Sequence variants of a minibinder against a CheW-like protein

The target is a CheW-like domain-containing protein from Pseudomonadota.

Target sequence: MSQLLLLAKVAGRRCAFRAEDVQSVIETTTITPVPLAPSHVAGLSALRSQALTVIDCRKAIGCKDAQDGVEPDLRAAVVSVDGHSYALLVDQVEDVTEASSEPQAIPGGFGKAWSRVAHGMVETGSGPVLLLKTNTIVEGPSQSRAKAA

Starting minibinder sequence: SSLDVSLLKALIPIYKMGHPKGEPRRKAIEALFGYLYSFVEEMILTKKDADEMIKELSDFVNRPEVKEVLEKNPDIQKSANDIFALIRKKRN

The predicted pose of the binder on its target:
């Protein structure tokens, strides 16, 4: 049984979101910073009469090997978590495709950051992708820490 | 407007995210209350919007980690009380 995936490049890796978790793909507009927000929250934006909390997925994952200077895609994936809407900024939003496998164990060497945010590795017609946990992405890494404030 | 209300309600979950216990959490809660007060002060709210905001804010202040901060910081508890009073005053 196939599942539809929204493919995206995130922090340099081929990833996917379950299409059923994505309300829309939009072009992002002005982002207003929110003071003292967690670092993975880029700010607030709007879609018509609805607020969108803009999430920097690189920071939400917290991997150190993300390429600096890569501009995010002008488009963002909009997801709903607990009745609130979030715009997920990624390196690039790509196409919708079918999964050709269930999520499988993530190969070693991906590190703790990716293991935290991924359901597993999923095969597609264009190769394997990391299937991401939208709720965990939105929450970000800050619950893990940190006395270093 | 309904966008203004949507923006205010979106602030609450932002400040629920991931703040370390202690001073960072206290500062984030204080900042949230300051921003809510400032925005609501500039608005006229429908009855429905005011009721929804009261519900969201009540759910927030009743979280155990937030209750702890309010119990230890009477000034922040007063800020929360002031916001509830302001929302009720702005209710149309």
């Amino acid at each position: 049984m196939s599942q539809l995936l929204l493919l995206a490049k995130v922090a340099g890796r081929r990833c996917a979101f379950r299409a059923e978790d994505v309300q829309s793909v939009i072009e992002t507009t002005t982002i207003t910073p929110v003071p003292l927000a967690p670092s993975h929250v880029a700010g607030l934006s709007a879609l018509r009469s609805q607020a969108l909390t803009v999430i920097d997925c690189r920071k939400a994952i917290g991997c150190k090997d993300a390429q600096d200077g890569v501009e995010p895609d002008l488009r963002a994936a909009v997801v709903s978590v607990d009745g609130h809407s979030y715009a997920l900024l990624v390196d690039q939003v790509e196409d919708v495709t079918e999964a050709s496998s269930e999520p499988q164990a993530i190969p070693g060497g991906f590190g703790k950051a990716w293991s935290r945010v991924a359901h597993g590795m999923v095969e597609t017609g264009s190769g394997p992708v990391l299937l991401l946990k939208t709720n965990t992405i939105v929450e970000g890494p800050s619950q893990s820490r940190a006395k270093a404030a | 407007s309904s966008l203004d209300v949507s923006l205010l309600k979106a602030l609450i979950p932002i400040y629920k995210m991931g703040h370390p216990k202690g001073e960072p959490r206290r500062k984030a809660i204080e900042a949230l209350f300051g921003y809510l007060y400032s925005f609501v002060e500039e608005m006229i709210l429908t009855k429905k919007d005011a009721d929804e905001m009261i519900k969201e804010l009540s759910d927030f202040v009743n979280r155990p980690e937030v209750k702890e901060v309010l119990e230890k910081n009477p000034d922040i508890q007063k800020s929360a009380n002031d916001i509830f009073a302001l929302i009720r005053k702005k209710r149309n």

All structures and changes in binding described here come from computation, not from experiment.

The first mutant, Y35F, is predicted to diminish binding relative to the starting design. Either ring, on the binder's second helix, rests against target Pro35. Elsewhere, binder His19 loses its hydrogen bond to the backbone of target Leu36, which may contribute. The starting design remains the current lead.

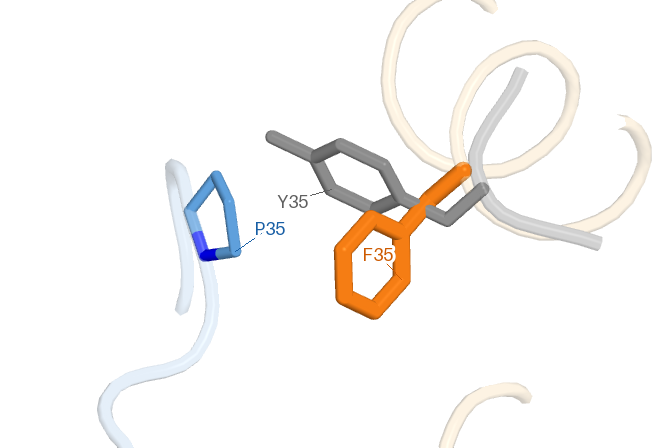
Y35F beside target Pro35, with the old side chain in gray, the new one in orange and the target in blue. The close-ups each come from a single predicted structure, whose polar contacts are dashed; a bond that most other predictions lack is treated as absent in the text.

With S6L, predicted binding is reduced. Ser6, on the binder's first helix, hydrogen-bonds to the backbone of target Ala51. Leucine's side chain cannot make that bond, a plausible cause, although the mutant's modelled position is too uncertain to confirm it.

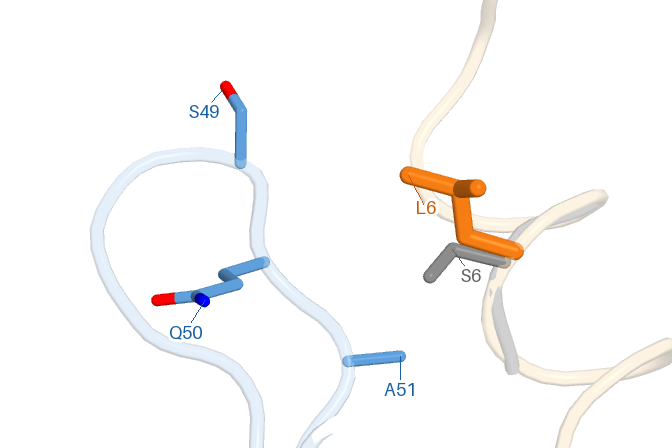
S6L with target Ser49, Gln50 and Ala51.

L7I+Y35Q leaves predicted binding about the same and is not kept. Binder Leu7 lies against target Leu44 and Ala51, which isoleucine only grazes, while Gln35 retains the contact with target Pro35. Binder His19 again loses its hydrogen bond, so that loss alone is a doubtful explanation for the first mutant's result.

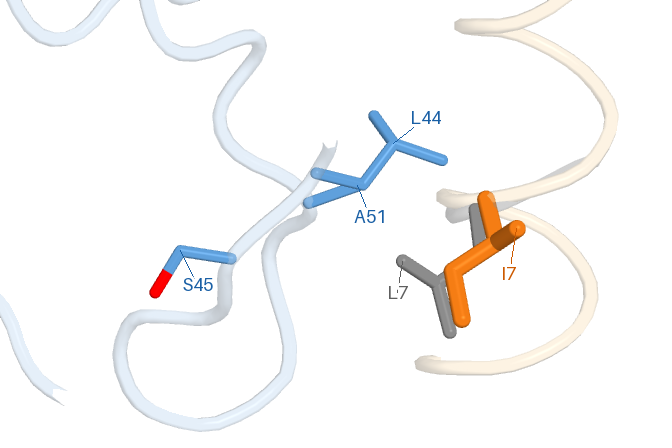
L7I with target Leu44, Ser45 and Ala51.

K9G is predicted to diminish binding sharply. Binder Lys9 only brushes target His84, so lost contact explains little, and the mutant cannot be placed reliably. Glycine's flexibility may destabilize the first helix, which supplies most of the interface.

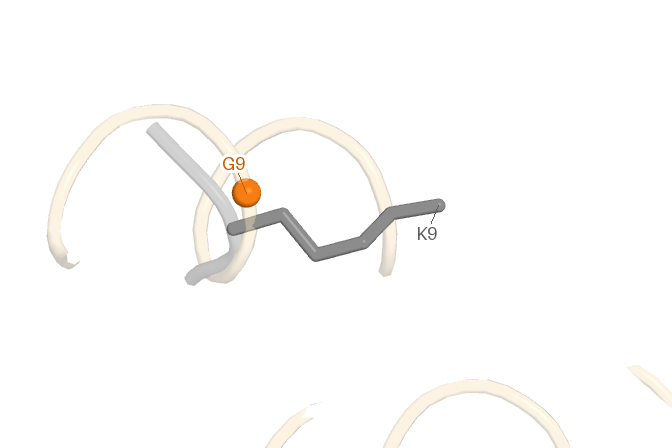
K9G, with no target residue near enough to be drawn.

P13H improves predicted binding and becomes the current lead. Proline, in the binder's first helix, simply leans on target His84. Histidine sits against both His84 and Tyr86 of the target and hydrogen-bonds to each. Its ring nitrogens appear well suited to these polar strand residues, outweighing the contacts lost between binder Leu7 and target Leu44 and between binder Tyr15 and target Leu36.

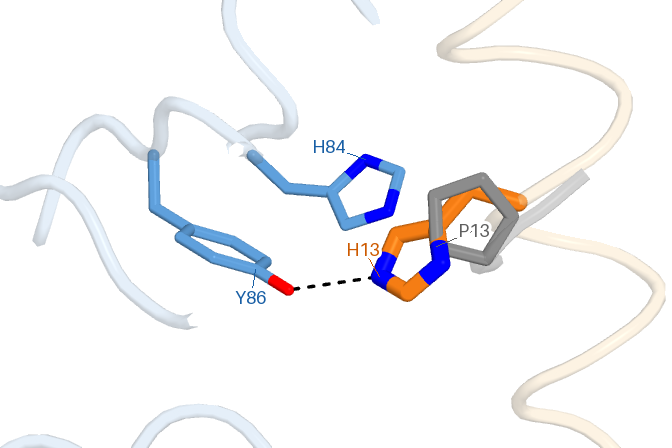
P13H with target His84 and Tyr86.

Adding I14Y to this lead greatly reduces predicted binding. Binder Ile14 nestles among target Val34, Ala37, Val41, Leu44 and Thr53, a largely hydrophobic pocket. The mutant has no dependable modelled arrangement, but tyrosine is probably too bulky for the space.

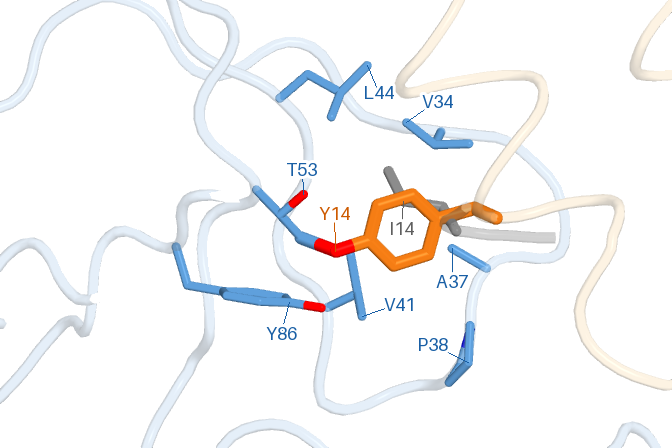
I14Y with target residues including Val34, Ala37, Val41, Leu44 and Thr53.

With I14V, predicted binding is essentially unchanged. Valine still meets target Val34, Ala37 and Val41, though it falls short of Leu44 and Thr53. A smaller branched hydrophobic side chain thus seems adequate. The current lead keeps isoleucine.

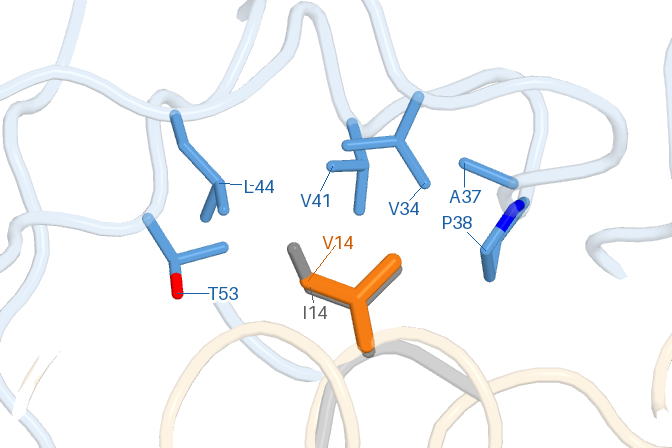
I14V with target Val34, Ala37, Pro38, Val41, Leu44 and Thr53.

I14S+Y15W brings a large drop in predicted binding. Small, polar serine only skims the pocket that isoleucine filled. Binder Tyr15 touches target Val34 and hydrogen-bonds to the backbone of Pro35, whereas tryptophan finds no lasting partner. Either substitution could be responsible, and new contacts from binder Ala10 and Met17 to target Leu44 and Pro38, respectively, do not compensate.

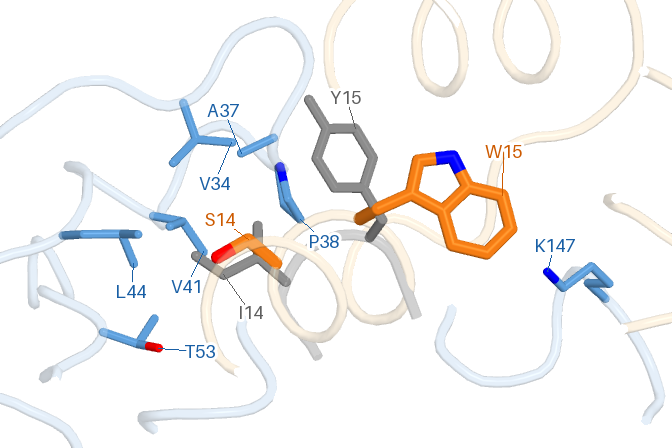
I14S+Y15W with target residues including Val34, Ala37, Val41 and Leu44.

H13W strongly reduces predicted binding. Tryptophan keeps the hydrogen bond to target Tyr86 and extends to Thr53 and Val138, but it touches His84 without bonding to it. The paired hydrogen bonds of the compact histidine seem to be worth more than broader contact.

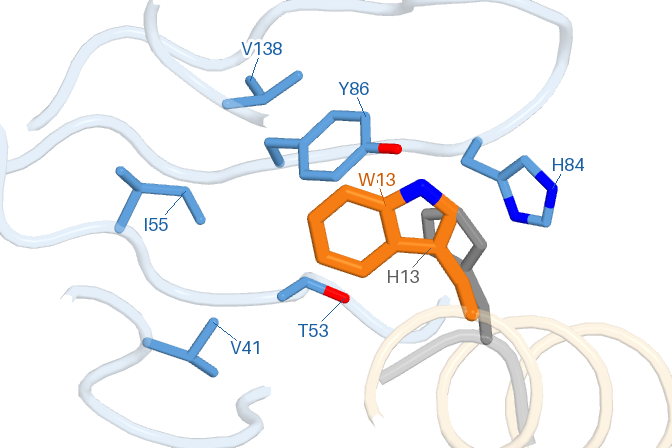
H13W with target residues including Thr53, His84, Tyr86 and Val138.

For L7F+H13R, predicted binding is reduced. Binder Phe7 adds target Leu44 and Ser45 to the existing contact with Ala51. Binder Arg13 forms a salt bridge with target Asp82 and still bonds to Tyr86, but gives up the hydrogen bond to His84. That loss echoes H13W, although the two substitutions here cannot be judged separately.

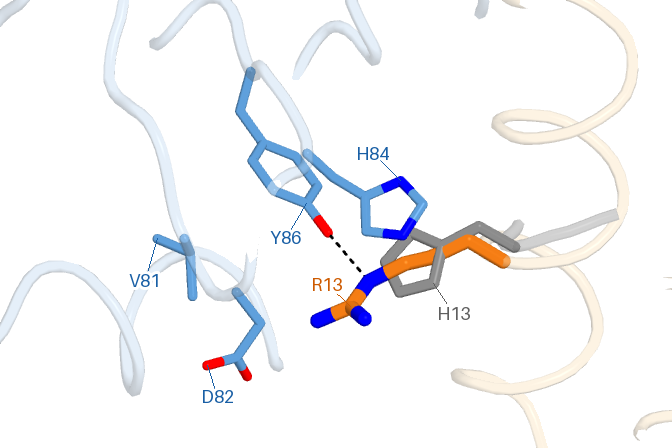
H13R with target Val81, Asp82, His84 and Tyr86.

I14R is predicted to diminish binding severely. The mutant's placement is uncertain, so its contacts cannot be read. A long, charged side chain is likely a poor match for the hydrophobic pocket occupied by binder Ile14.

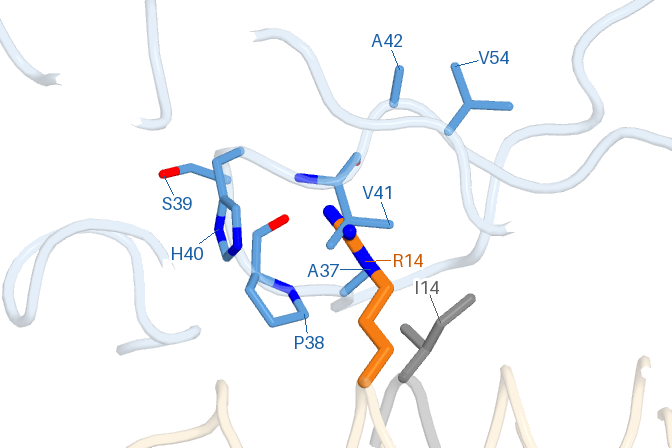
I14R laid onto the earlier design's pose, with target residues including Ala37, Pro38, His40 and Val41.

With M17F, predicted binding falls steeply. Met17, on the binder's first helix, contacts target Val41 in the current lead. Phenylalanine instead meets target Pro38, His40, Tyr86, Val138 and Glu139. These added contacts do not explain the decline, though a rigid ring may fit less comfortably than flexible methionine.

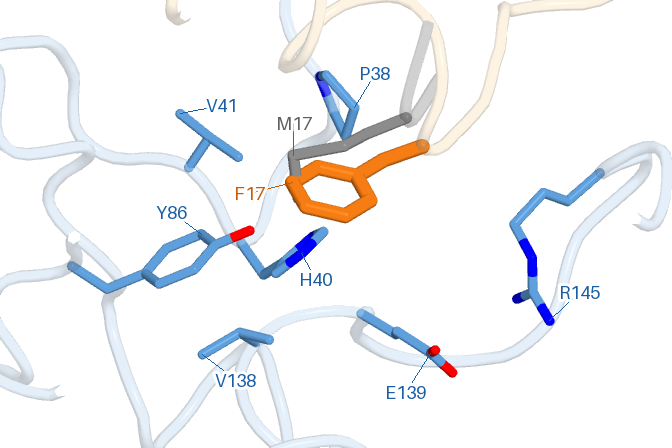
M17F with target residues including Pro38, His40, Val41 and Tyr86.

Y35F, now made in the lead carrying P13H, is predicted to boost binding and is carried forward. Here binder Tyr35 rests on target Pro35 and hydrogen-bonds to the backbone of Pro33. Phenylalanine trades that bond for nonpolar contact with target Val34 while staying on Pro35. The same substitution gains no such contact in the starting design, where it is unfavorable, so its value may depend on how the rest of the binder sits.

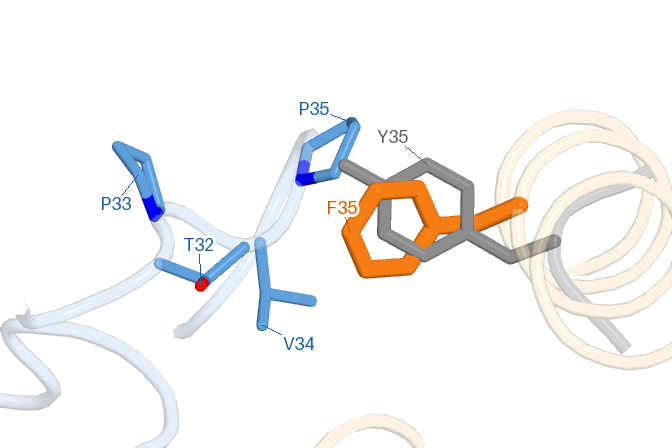
Y35F with target Thr32, Pro33, Val34 and Pro35.

L7V+M17F greatly diminishes predicted binding. Binder Leu7 presses against target Ala51, which the shorter valine hardly reaches, and binder Leu3 loses contact with target Gln50. Position 17 makes only glancing contacts before and after. Phenylalanine is a reasonable suspect given its earlier result alone, but valine may share the cost.

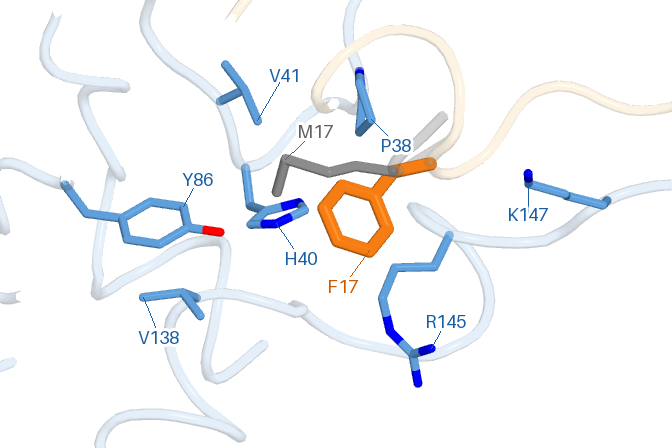
M17F with target residues including Pro38, Tyr86 and Arg145.

With L11A+P24E, predicted binding is improved, and both substitutions join the current lead. Binder Leu11 contacts target Val34 and Leu44, while alanine only grazes Leu44. On the second helix, binder Pro24 touches target Ala149, while glutamate has no consistent partner. Meanwhile, binder Phe35 gains target Thr32 and Leu44. Alanine may make room for that ring, but neither substitution is tested alone, so the credit belongs to the pair.

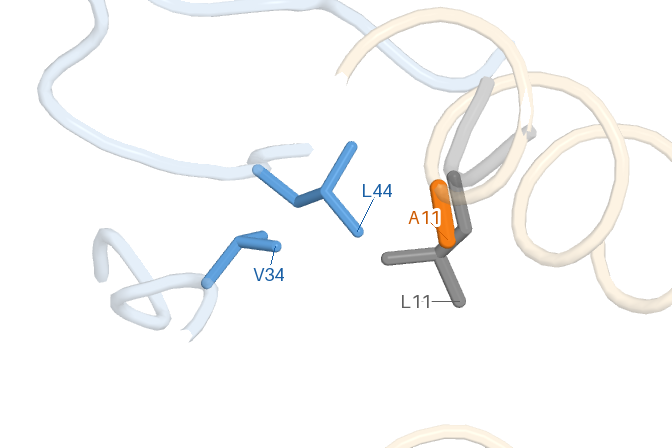
L11A with target Val34 and Leu44.

A11I+H13Y reduces predicted binding by a wide margin. Binder Ile11 settles against target Leu44, and binder Phe35 loses both Leu44 and Thr32. Binder Tyr13 touches target His84 but makes neither of histidine's hydrogen bonds. Both losses could matter, and the renewed contacts of binder Tyr15 with target Val34, Pro35 and Leu36 do not offset them.

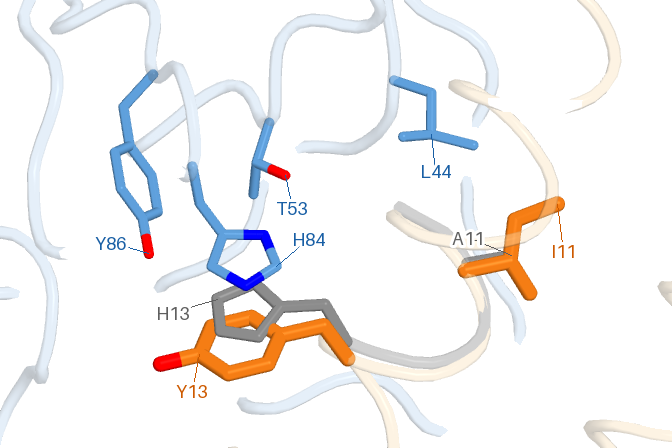
A11I+H13Y with target Leu44, Thr53, His84 and Tyr86.

The best design overall is therefore L11A+P13H+P24E+Y35F. Its predicted binding is greatly improved over the start, and its interface is modelled with confidence.

Final sequence: SSLDVSLLKAAIHIYKMGHPKGEERRKAIEALFGFLYSFVEEMILTKKDADEMIKELSDFVNRPEVKEVLEKNPDIQKSANDIFALIRKKRN

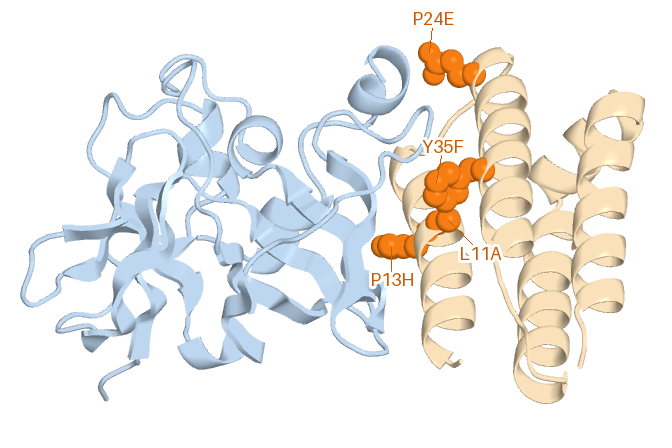
The final complex, with the target in pale blue, the binder in pale orange and the side chains that differ from the start as orange spheres.

The predictions favor a binder whose first helix carries most of the interface. Position 14 needs a modest, branched hydrophobic side chain, isoleucine or valine, for the pocket around target Val34, Ala37 and Val41. Position 13 does best with histidine, the only residue tried there that hydrogen-bonds to both target His84 and Tyr86. Binder Ser6 bonds to the backbone of target Ala51, with binder Leu3 and Leu7 making contacts nearby, and methionine is preferred to phenylalanine at position 17. On the second helix, Phe35 suits the target loop from Thr32 to Pro35 once binder His13 is present, and it reaches further when Ala11 and Glu24 are added together.

The predictions argue against bulky or charged residues at position 14, larger rings at 13 and 17, leucine at 6 and glycine at 9. Touching more of this target does not by itself improve predicted binding, which seems to depend more on side chains that fit the available space and meet its hydrogen-bonding partners.